A tyrosine on a helix of the target, the Filamentation induced by cAMP protein Fic from Halobacteria, lay at the heart of the site recognised by a designed nanobody. All the structures and binding effects here were computed, and only experiments could confirm them.

The target's sequence was: MVAVLSAWCAVTDNEAHQRANLTVDLREDYQQRYQSERSGNILQLVMQLFEDPYLDVNTAADWLDVEYSTENRLVGQLEEDGILEELTRKKRNRFYRASEVFEIINKPIDQL

The starting nanobody, numbered sequentially rather than by an antibody scheme, was: QVQLVESGGRLVQTGGSLRLSCAASGDTVSDYDMGWFRQAPGKEREFVAAIRGGTGRPYYADSVAGRFTISRDNAKNTVALQMNSLKPEDTAIYYCAAKDGTSHGDDFDYWGQGTQVTVSS

Computed backbone of the complex, before any changes:
């Protein structure tokens, strides 16, 4: 009985630890990619995706307080770099997901 | 395919007000980003204002912030630019533009022919 409960605790702790390690590794990778940008805006935006992996362009504009063209370039760069995936189809209500962050949170650990 | 037609440009005195309108046809533009640009003689075209599709968040160039207001009327498929406290440096041809959501750059995809605004001293 005690040995079985200890094995369950170890398995549960290991999976939580694995997700935490994957998150830290991904966060460090993103930080390394964008730490040399002269503006802090792109790094700030990328780090916010770990708090909420979804992005509405209007919310991003409010958060970053940048001009129209600057916002378009930042979002476009993150999409081109594979950080963001557009969930909307073309013209409407442009809405994005940081799919790598989302998958660490939501996929079964054996599929990561 | 979107066609844009501006109207309302005219001669006004410094300190005056003017409202420009942009009628869109060929598609419903409620979800397009819509913008106003202007070009004075001998100068490059410059951004004036834009309004996001959907929720309608407005953006303004620093030179017009607080004086100009962009708005849209989805029922009429139009976009307007209310210009208050006009200055001689606001003299330009004003262009309406629409951005298709499939474009990720700064470029607007559809442009009107322009309407002349002249602000006299």
């Amino acid at each position: 009985m005690v040995a079985v409960l200890s094995a369950w605790c170890a398995v549960t702790d290991n999976e939580a630890h694995q997700r935490a390690n994957l998150t830290v590794d991904l966060r460090e990778d993103y930080q390394q990619r964008y730490q040399s940008e002269r503006s802090g805006n792109i790094l700030q935006l990328v780090m916010q995706l770990f708090e909420d992996p979804y992005l509405d362009v209007n919310t991003a504009a409010d958060w970053l307080d940048v001009e129209y063209s600057t916002e378009n370039r930042l979002v476009g760069q993150l999409e081109e770099d594979g950080i963001l995936e557009e969930l909307t189809r073309k013209k409407r209500n442009r809405f994005y997901r940081a799919s790598e962050v989302f998958e660490i949170i939501n996929k079964p650990i054996d599929q990561l | 395919q979107v066609q844009l037609v501006e109207s309302g440009g005219r001669l006004v005195q410094t300190g005056g007000s003017l409202r420009l309108s942009c009628a869109a046809s060929g598609d419903t533009v409620s979800d397009y980003d819509m913008g106003w640009f202007r070009q004075a003689p001998g100068k490059e075209r410059e951004f004036v204002a834009a309004i996001r599709g959907g929720t309608g968040r407005p953006y303004y160039a620093d030179s017009v912030a607080g004086r100009f207001t962009i708005s849209r009327d989805n029922a009429k498929n139009t976009v307007a630019l209310q210009m208050n406290s006009l200055k001689p440096e606001d003299t330009a041809i004003y262009y309406c533009a629409a951005k298709d959501g499939t474009s990720h750059g700064d470029d607007f995809d559809y442009w009107g022919q322009g309407t002349q605004v002249t602000v006299s001293s």

The target's Tyr68 was surrounded by the binder's Asp33, Ala50, Arg52, Tyr59 and Phe108. Nearby, a positively charged target loop carried Lys90, Lys91, Arg92 and Arg94. Every replacement was made in the binder, always on the best design so far.

The first round made Lys99Tyr and Gly101Gln in CDR3. Lys99 had grazed the target's Tyr68, Asn72 and Arg94, and Gly101 the basic loop. The variant's predicted affinity was far lower than the starting design's. It could not be placed reliably, perhaps because the added bulk did not fit.

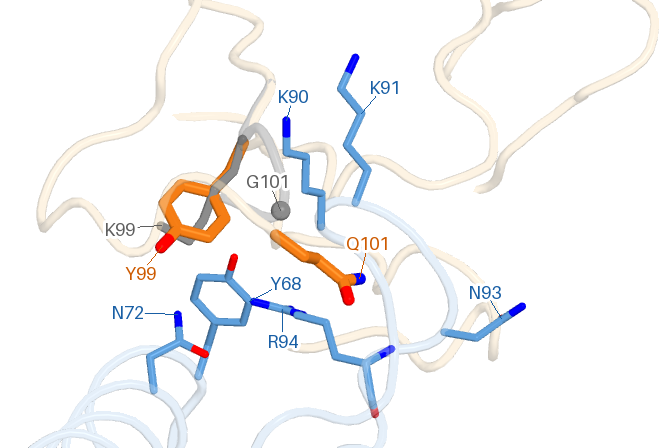
Lys99Tyr and Gly101Gln, overlaid on the earlier pose near target Tyr68 and Arg94, with old side chains gray, new ones orange and target residues blue. Throughout, dashed lines are the polar contacts of just the one model drawn; the text goes by what most predictions agree on, which may be fewer bonds.

Next came Thr55Asp and Arg57Leu in CDR2. Thr55 had hydrogen-bonded to the target's Asn58, while Arg57 lay against Asn58 and Ala61 and formed a salt bridge with target Asp62. Predicted binding moved sharply downward. No dependable pose emerged; losing a positive charge and adding a negative one near that aspartate plausibly hurt.

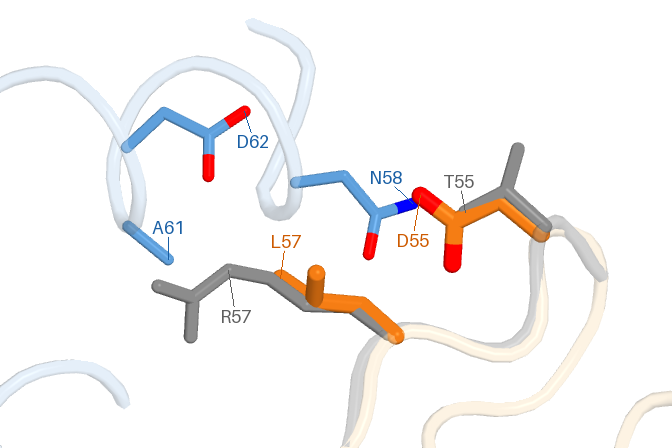
Thr55Asp and Arg57Leu, overlaid on the earlier pose near target Asn58, Ala61 and Asp62.

Round three made His104Trp and Gly105Ser in CDR3. His104 had hydrogen-bonded to the target's Glu79, and Gly105 had brushed Asn72. The pair was computed to enhance affinity, and was kept. Trp104 gave up the Glu79 bond but nestled against the target's Val57, Asn72, Val75, Gly76, Arg94 and Tyr96, hydrogen-bonding to Tyr96. Ser105 still only brushed Asn72, to which the binder's Asp106 gained a hydrogen bond. The larger ring probably filled a partly hydrophobic hollow, though neither replacement was tested alone.

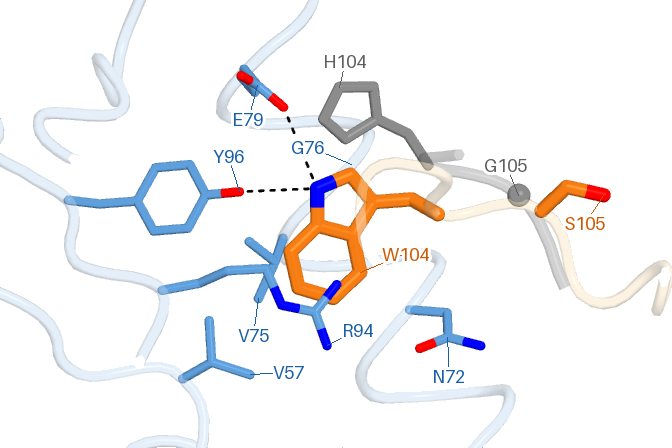
His104Trp and Gly105Ser, with target Val57, Asn72, Val75, Glu79 and Tyr96.

Round four combined Asp33Asn in CDR1 with Arg52Asn in CDR2. Both old residues had rested on the target's Tyr68, Asp33 with a hydrogen bond; Arg52 also salt-bridged to Glu71 and hydrogen-bonded to Asn72. The modelled grip was far looser. There was no convincing pose, and a short, neutral asparagine presumably could not match arginine's reach and charge.

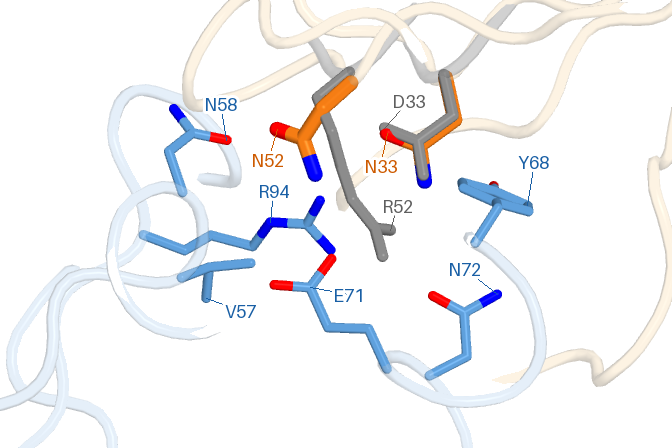
Asp33Asn and Arg52Asn, overlaid on the earlier pose near target Tyr68, Glu71 and Asn72.

Round five examined Asp33His and Thr102Glu, changing the aspartate bonded to target Tyr68 and a CDR3 threonine lying against target Lys91. Computed binding was greatly diminished. The placement was uncertain, so crowding of Tyr68 by histidine remained only a guess.

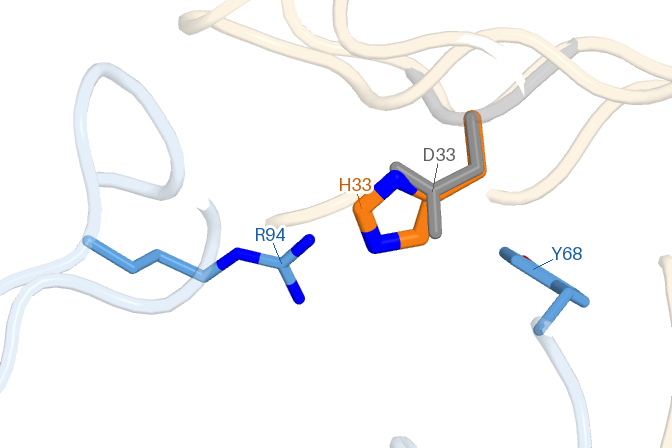
Asp33His, overlaid on the earlier pose near target Tyr68 and Arg94.

Then came Tyr59Phe and Gly101Arg. Tyr59, in CDR2, had touched the target's Ala61, Glu67 and Tyr68 and hydrogen-bonded to Glu71; Gly101's backbone had bonded to target Arg94. Predicted binding worsened severely. No reliable complex formed in the model, possibly because a hydroxyl was missing, or because arginine faced an already positive loop.

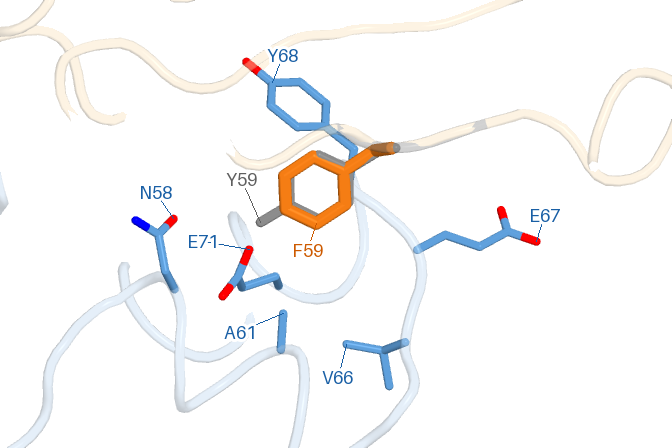
Tyr59Phe, overlaid on the earlier pose near target Tyr68 and Glu71.

Round seven made Gly53Ser and Thr102Ser. Gly53, in CDR2, had no lasting contact, while Thr102 leaned on the target's Lys91. Predicted affinity was higher than for the best design so far, and both were carried forward. Ser53 hydrogen-bonded to Lys91's backbone, and Ser102 stayed against Lys91 while adding a backbone bond to target Arg94. Together they seemed to secure the basic loop with little bulk.

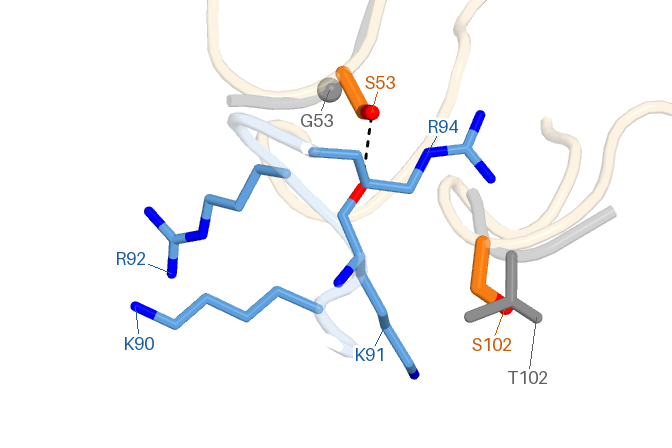
Gly53Ser and Thr102Ser, with target Lys91 and Arg94.

Round eight tried Gly54Asn in CDR2 and Asp100Pro in CDR3. Gly54 had skimmed the target's Arg92 and Asn93, and Asp100 had salt-bridged to Lys91. Expected binding went steeply downward. The variant found no trustworthy pose. Proline removed the charge, and either replacement might have distorted its loop.

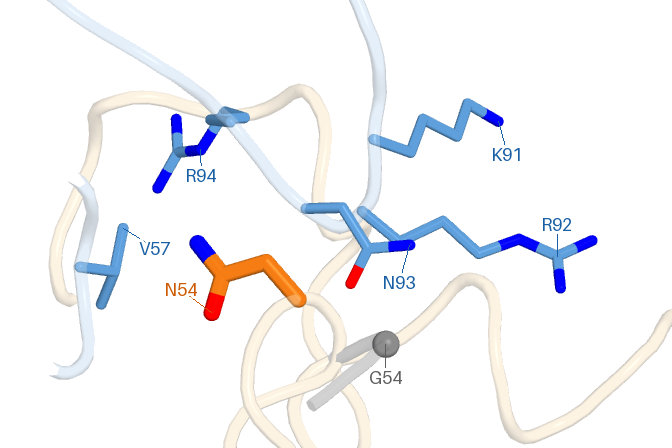
Gly54Asn, overlaid on the earlier pose near target Arg92 and Asn93.

Round nine made Asp33Tyr and Gly101Met, at positions that had hydrogen-bonded to the target's Tyr68 and Arg94 respectively. The pair was predicted to be strongly affinity-reducing. Its position on the target was unresolved. Every larger residue tried at either site had fared badly, suggesting tight spaces, though always alongside another replacement.

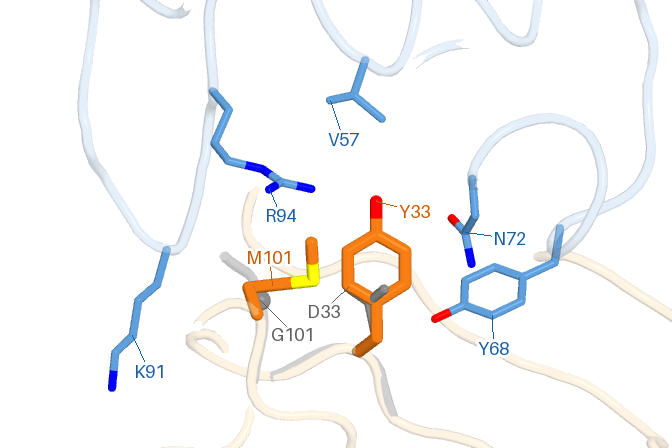
Asp33Tyr and Gly101Met, overlaid on the earlier pose near target Tyr68 and Arg94.

Round ten brought Lys99Leu and Ser103Lys to CDR3. Lys99 had by now hydrogen-bonded to the target's Tyr68, while Ser103 hardly reached Arg94. The modelled grip was tighter, and both stayed. Leu99 only grazed Tyr68 and Asn72, and Lys103 Arg94, so their contacts did not explain the gain. Elsewhere, the binder's Tyr59 settled against Glu71 and Ser105's backbone bonded to Asn72. Binder Asp62 no longer sat near the like-charged target Glu67, although Thr55 lost its bond to target Asn58, and Arg57 its packing there.

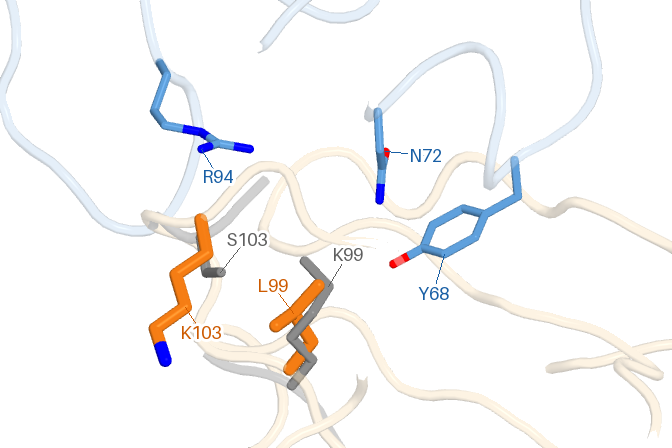
Lys99Leu and Ser103Lys, with target Tyr68, Asn72 and Arg94.

Round eleven examined Tyr59Phe with Ser102Thr. Tyr59 had hydrogen-bonded to the target's Glu71, and Ser102's backbone to Arg94. Predicted binding was much diminished. Phe59 still lay against target Tyr68 and Glu71, and Thr102 met Lys91, but both hydrogen bonds vanished and binder Asp62 again approached target Glu67. Packing alone apparently could not compensate.

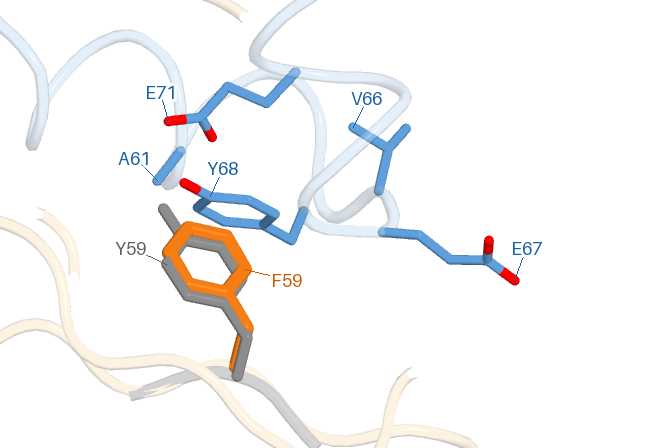
Tyr59Phe, with target Glu67, Tyr68 and Glu71.

Round twelve paired Arg57Met with Tyr59His, replacing the CDR2 partners of the target's Asp62 and Glu71. Computed binding worsened drastically. No credible pose was found. Methionine could form no salt bridge, and histidine was probably too short to stand in for tyrosine.

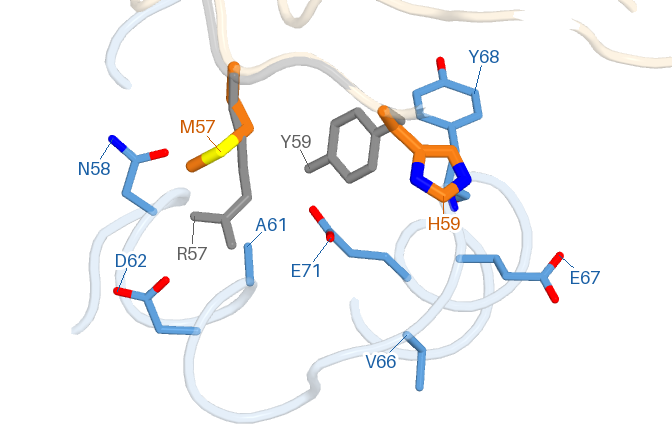
Arg57Met and Tyr59His, overlaid on the earlier pose near target Asp62, Tyr68 and Glu71.

Round thirteen made Ser30Asp in CDR1 and Ser102Asp. Ser30 had hydrogen-bonded to the target's Arg92, and Ser102's backbone to Arg94. Predicted affinity was higher, and the pair was retained. Asp30 lay against Arg92 in a salt bridge, while Asp102 kept the backbone bond and touched target Lys91. Binder Arg52 also ceased to sit close to the like-charged Arg94. The added negative charge likely suited the basic loop, although glutamate at 102 had fared badly alongside Asp33His.

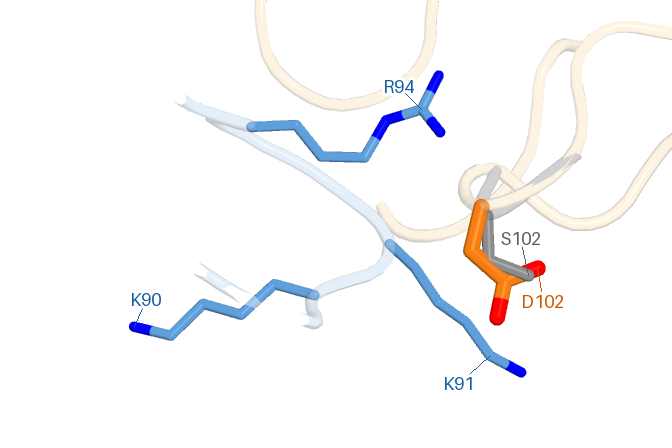
Ser102Asp, with target Lys90, Lys91 and Arg94.

Next were Thr55Arg and Leu99Asn. Thr55 had rested on the target's Asn58, and Leu99 had skimmed Tyr68 and Asn72. The expected grip was far looser. Arg55 scarcely reached target Asn58 and Asn93. Asn99 hydrogen-bonded to Tyr68, but binder Asp102 lost its hold on Lys91 and Arg94, which may have outweighed the new bond.

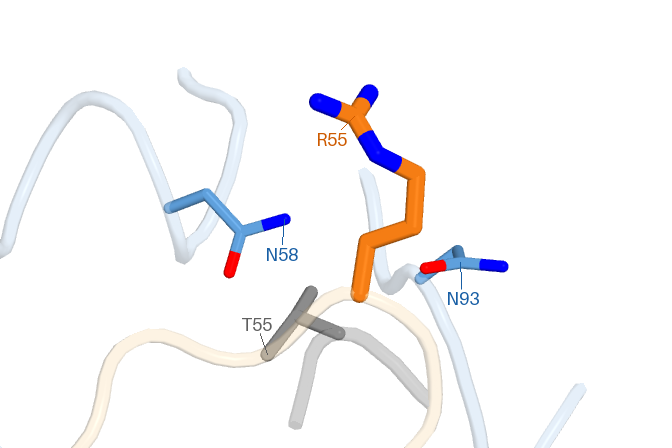
Thr55Arg, with target Asn58 and Asn93.

Round fifteen made Arg52Gly and Phe108Tyr. Arg52 had engaged the target's Val57, Tyr68, Glu71 and Asn72, and Phe108, in CDR3, had flanked Tyr68. The pair was computed to reduce affinity greatly. The model gave no secure placement, most plausibly because glycine stripped away arginine's network, though the new hydroxyl could have contributed.

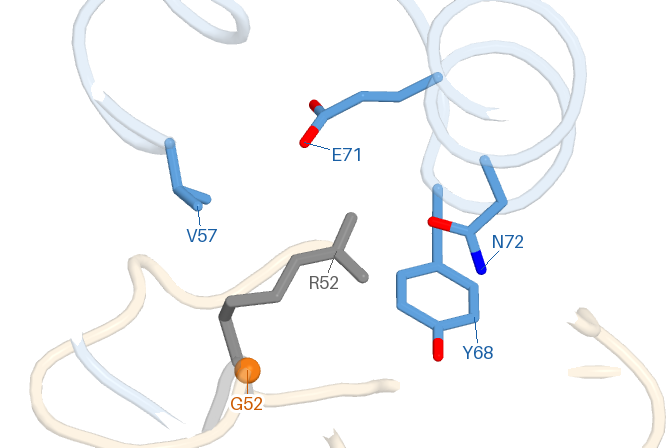
Arg52Gly, overlaid on the earlier pose near target Val57, Tyr68, Glu71 and Asn72.

Round sixteen examined Asp31Trp and Trp104Met. Asp31, in CDR1, had touched the target's Lys91 and salt-bridged to Arg92, while Trp104 occupied the hollow beside Tyr96. Predicted binding was heavily diminished. Trp31 kept the Lys91 contact without the salt bridge, and Met104 remained in the hollow but lost target Gly76 and Tyr96. Either loss could have mattered.

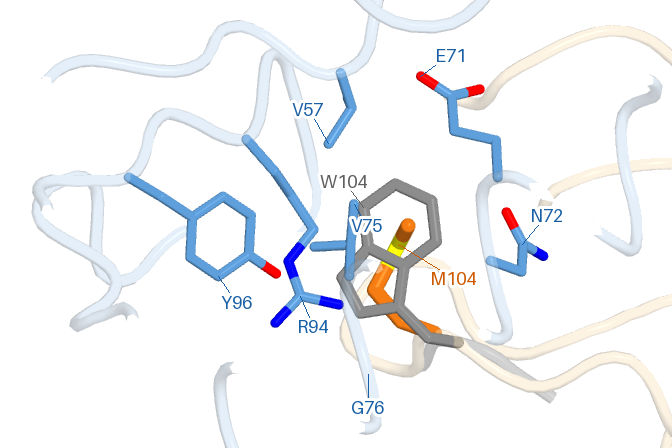
Trp104Met, with target Val57, Val75, Gly76 and Tyr96.

The best design overall was therefore that of round thirteen, predicted to bind far better than the start. It carried Ser30Asp, Gly53Ser, Lys99Leu, Thr102Asp, Ser103Lys, His104Trp and Gly105Ser.

Its sequence was: QVQLVESGGRLVQTGGSLRLSCAASGDTVDDYDMGWFRQAPGKEREFVAAIRSGTGRPYYADSVAGRFTISRDNAKNTVALQMNSLKPEDTAIYYCAALDGDKWSDDFDYWGQGTQVTVSS

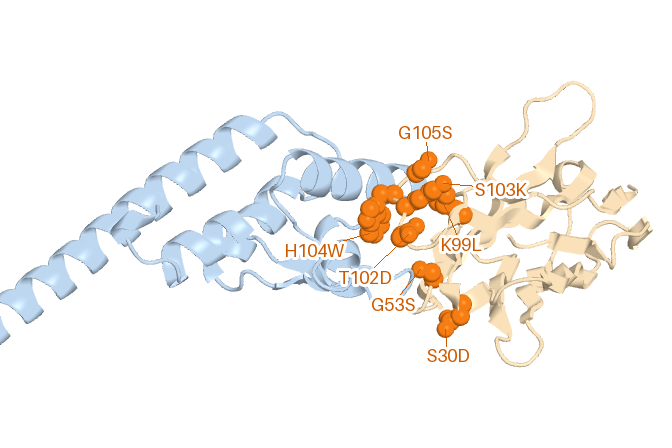
The whole final complex, with the target pale blue, the binder pale orange and side chains that differ from the start as orange spheres.

So what did this target want? Replacements came in pairs, so the lesson for any one position remained an inference. Around the target's Tyr68, the predictions favored keeping the binder's Asp33 and Phe108, with Arg52's charge and Tyr59's hydroxyl serving target Glu71, and Arg57 meeting target Asp62. They favored a large aromatic able to hydrogen-bond, Trp104, beside target Tyr96, and leucine at binder position 99. Facing the basic loop, they favored aspartates at binder positions 30, 31, 100 and 102, and a small hydrogen-bonding serine at 53. They argued against adding bulk at 33 or 101, losing the hydroxyl at 59, or giving up the charged side chains that made salt bridges.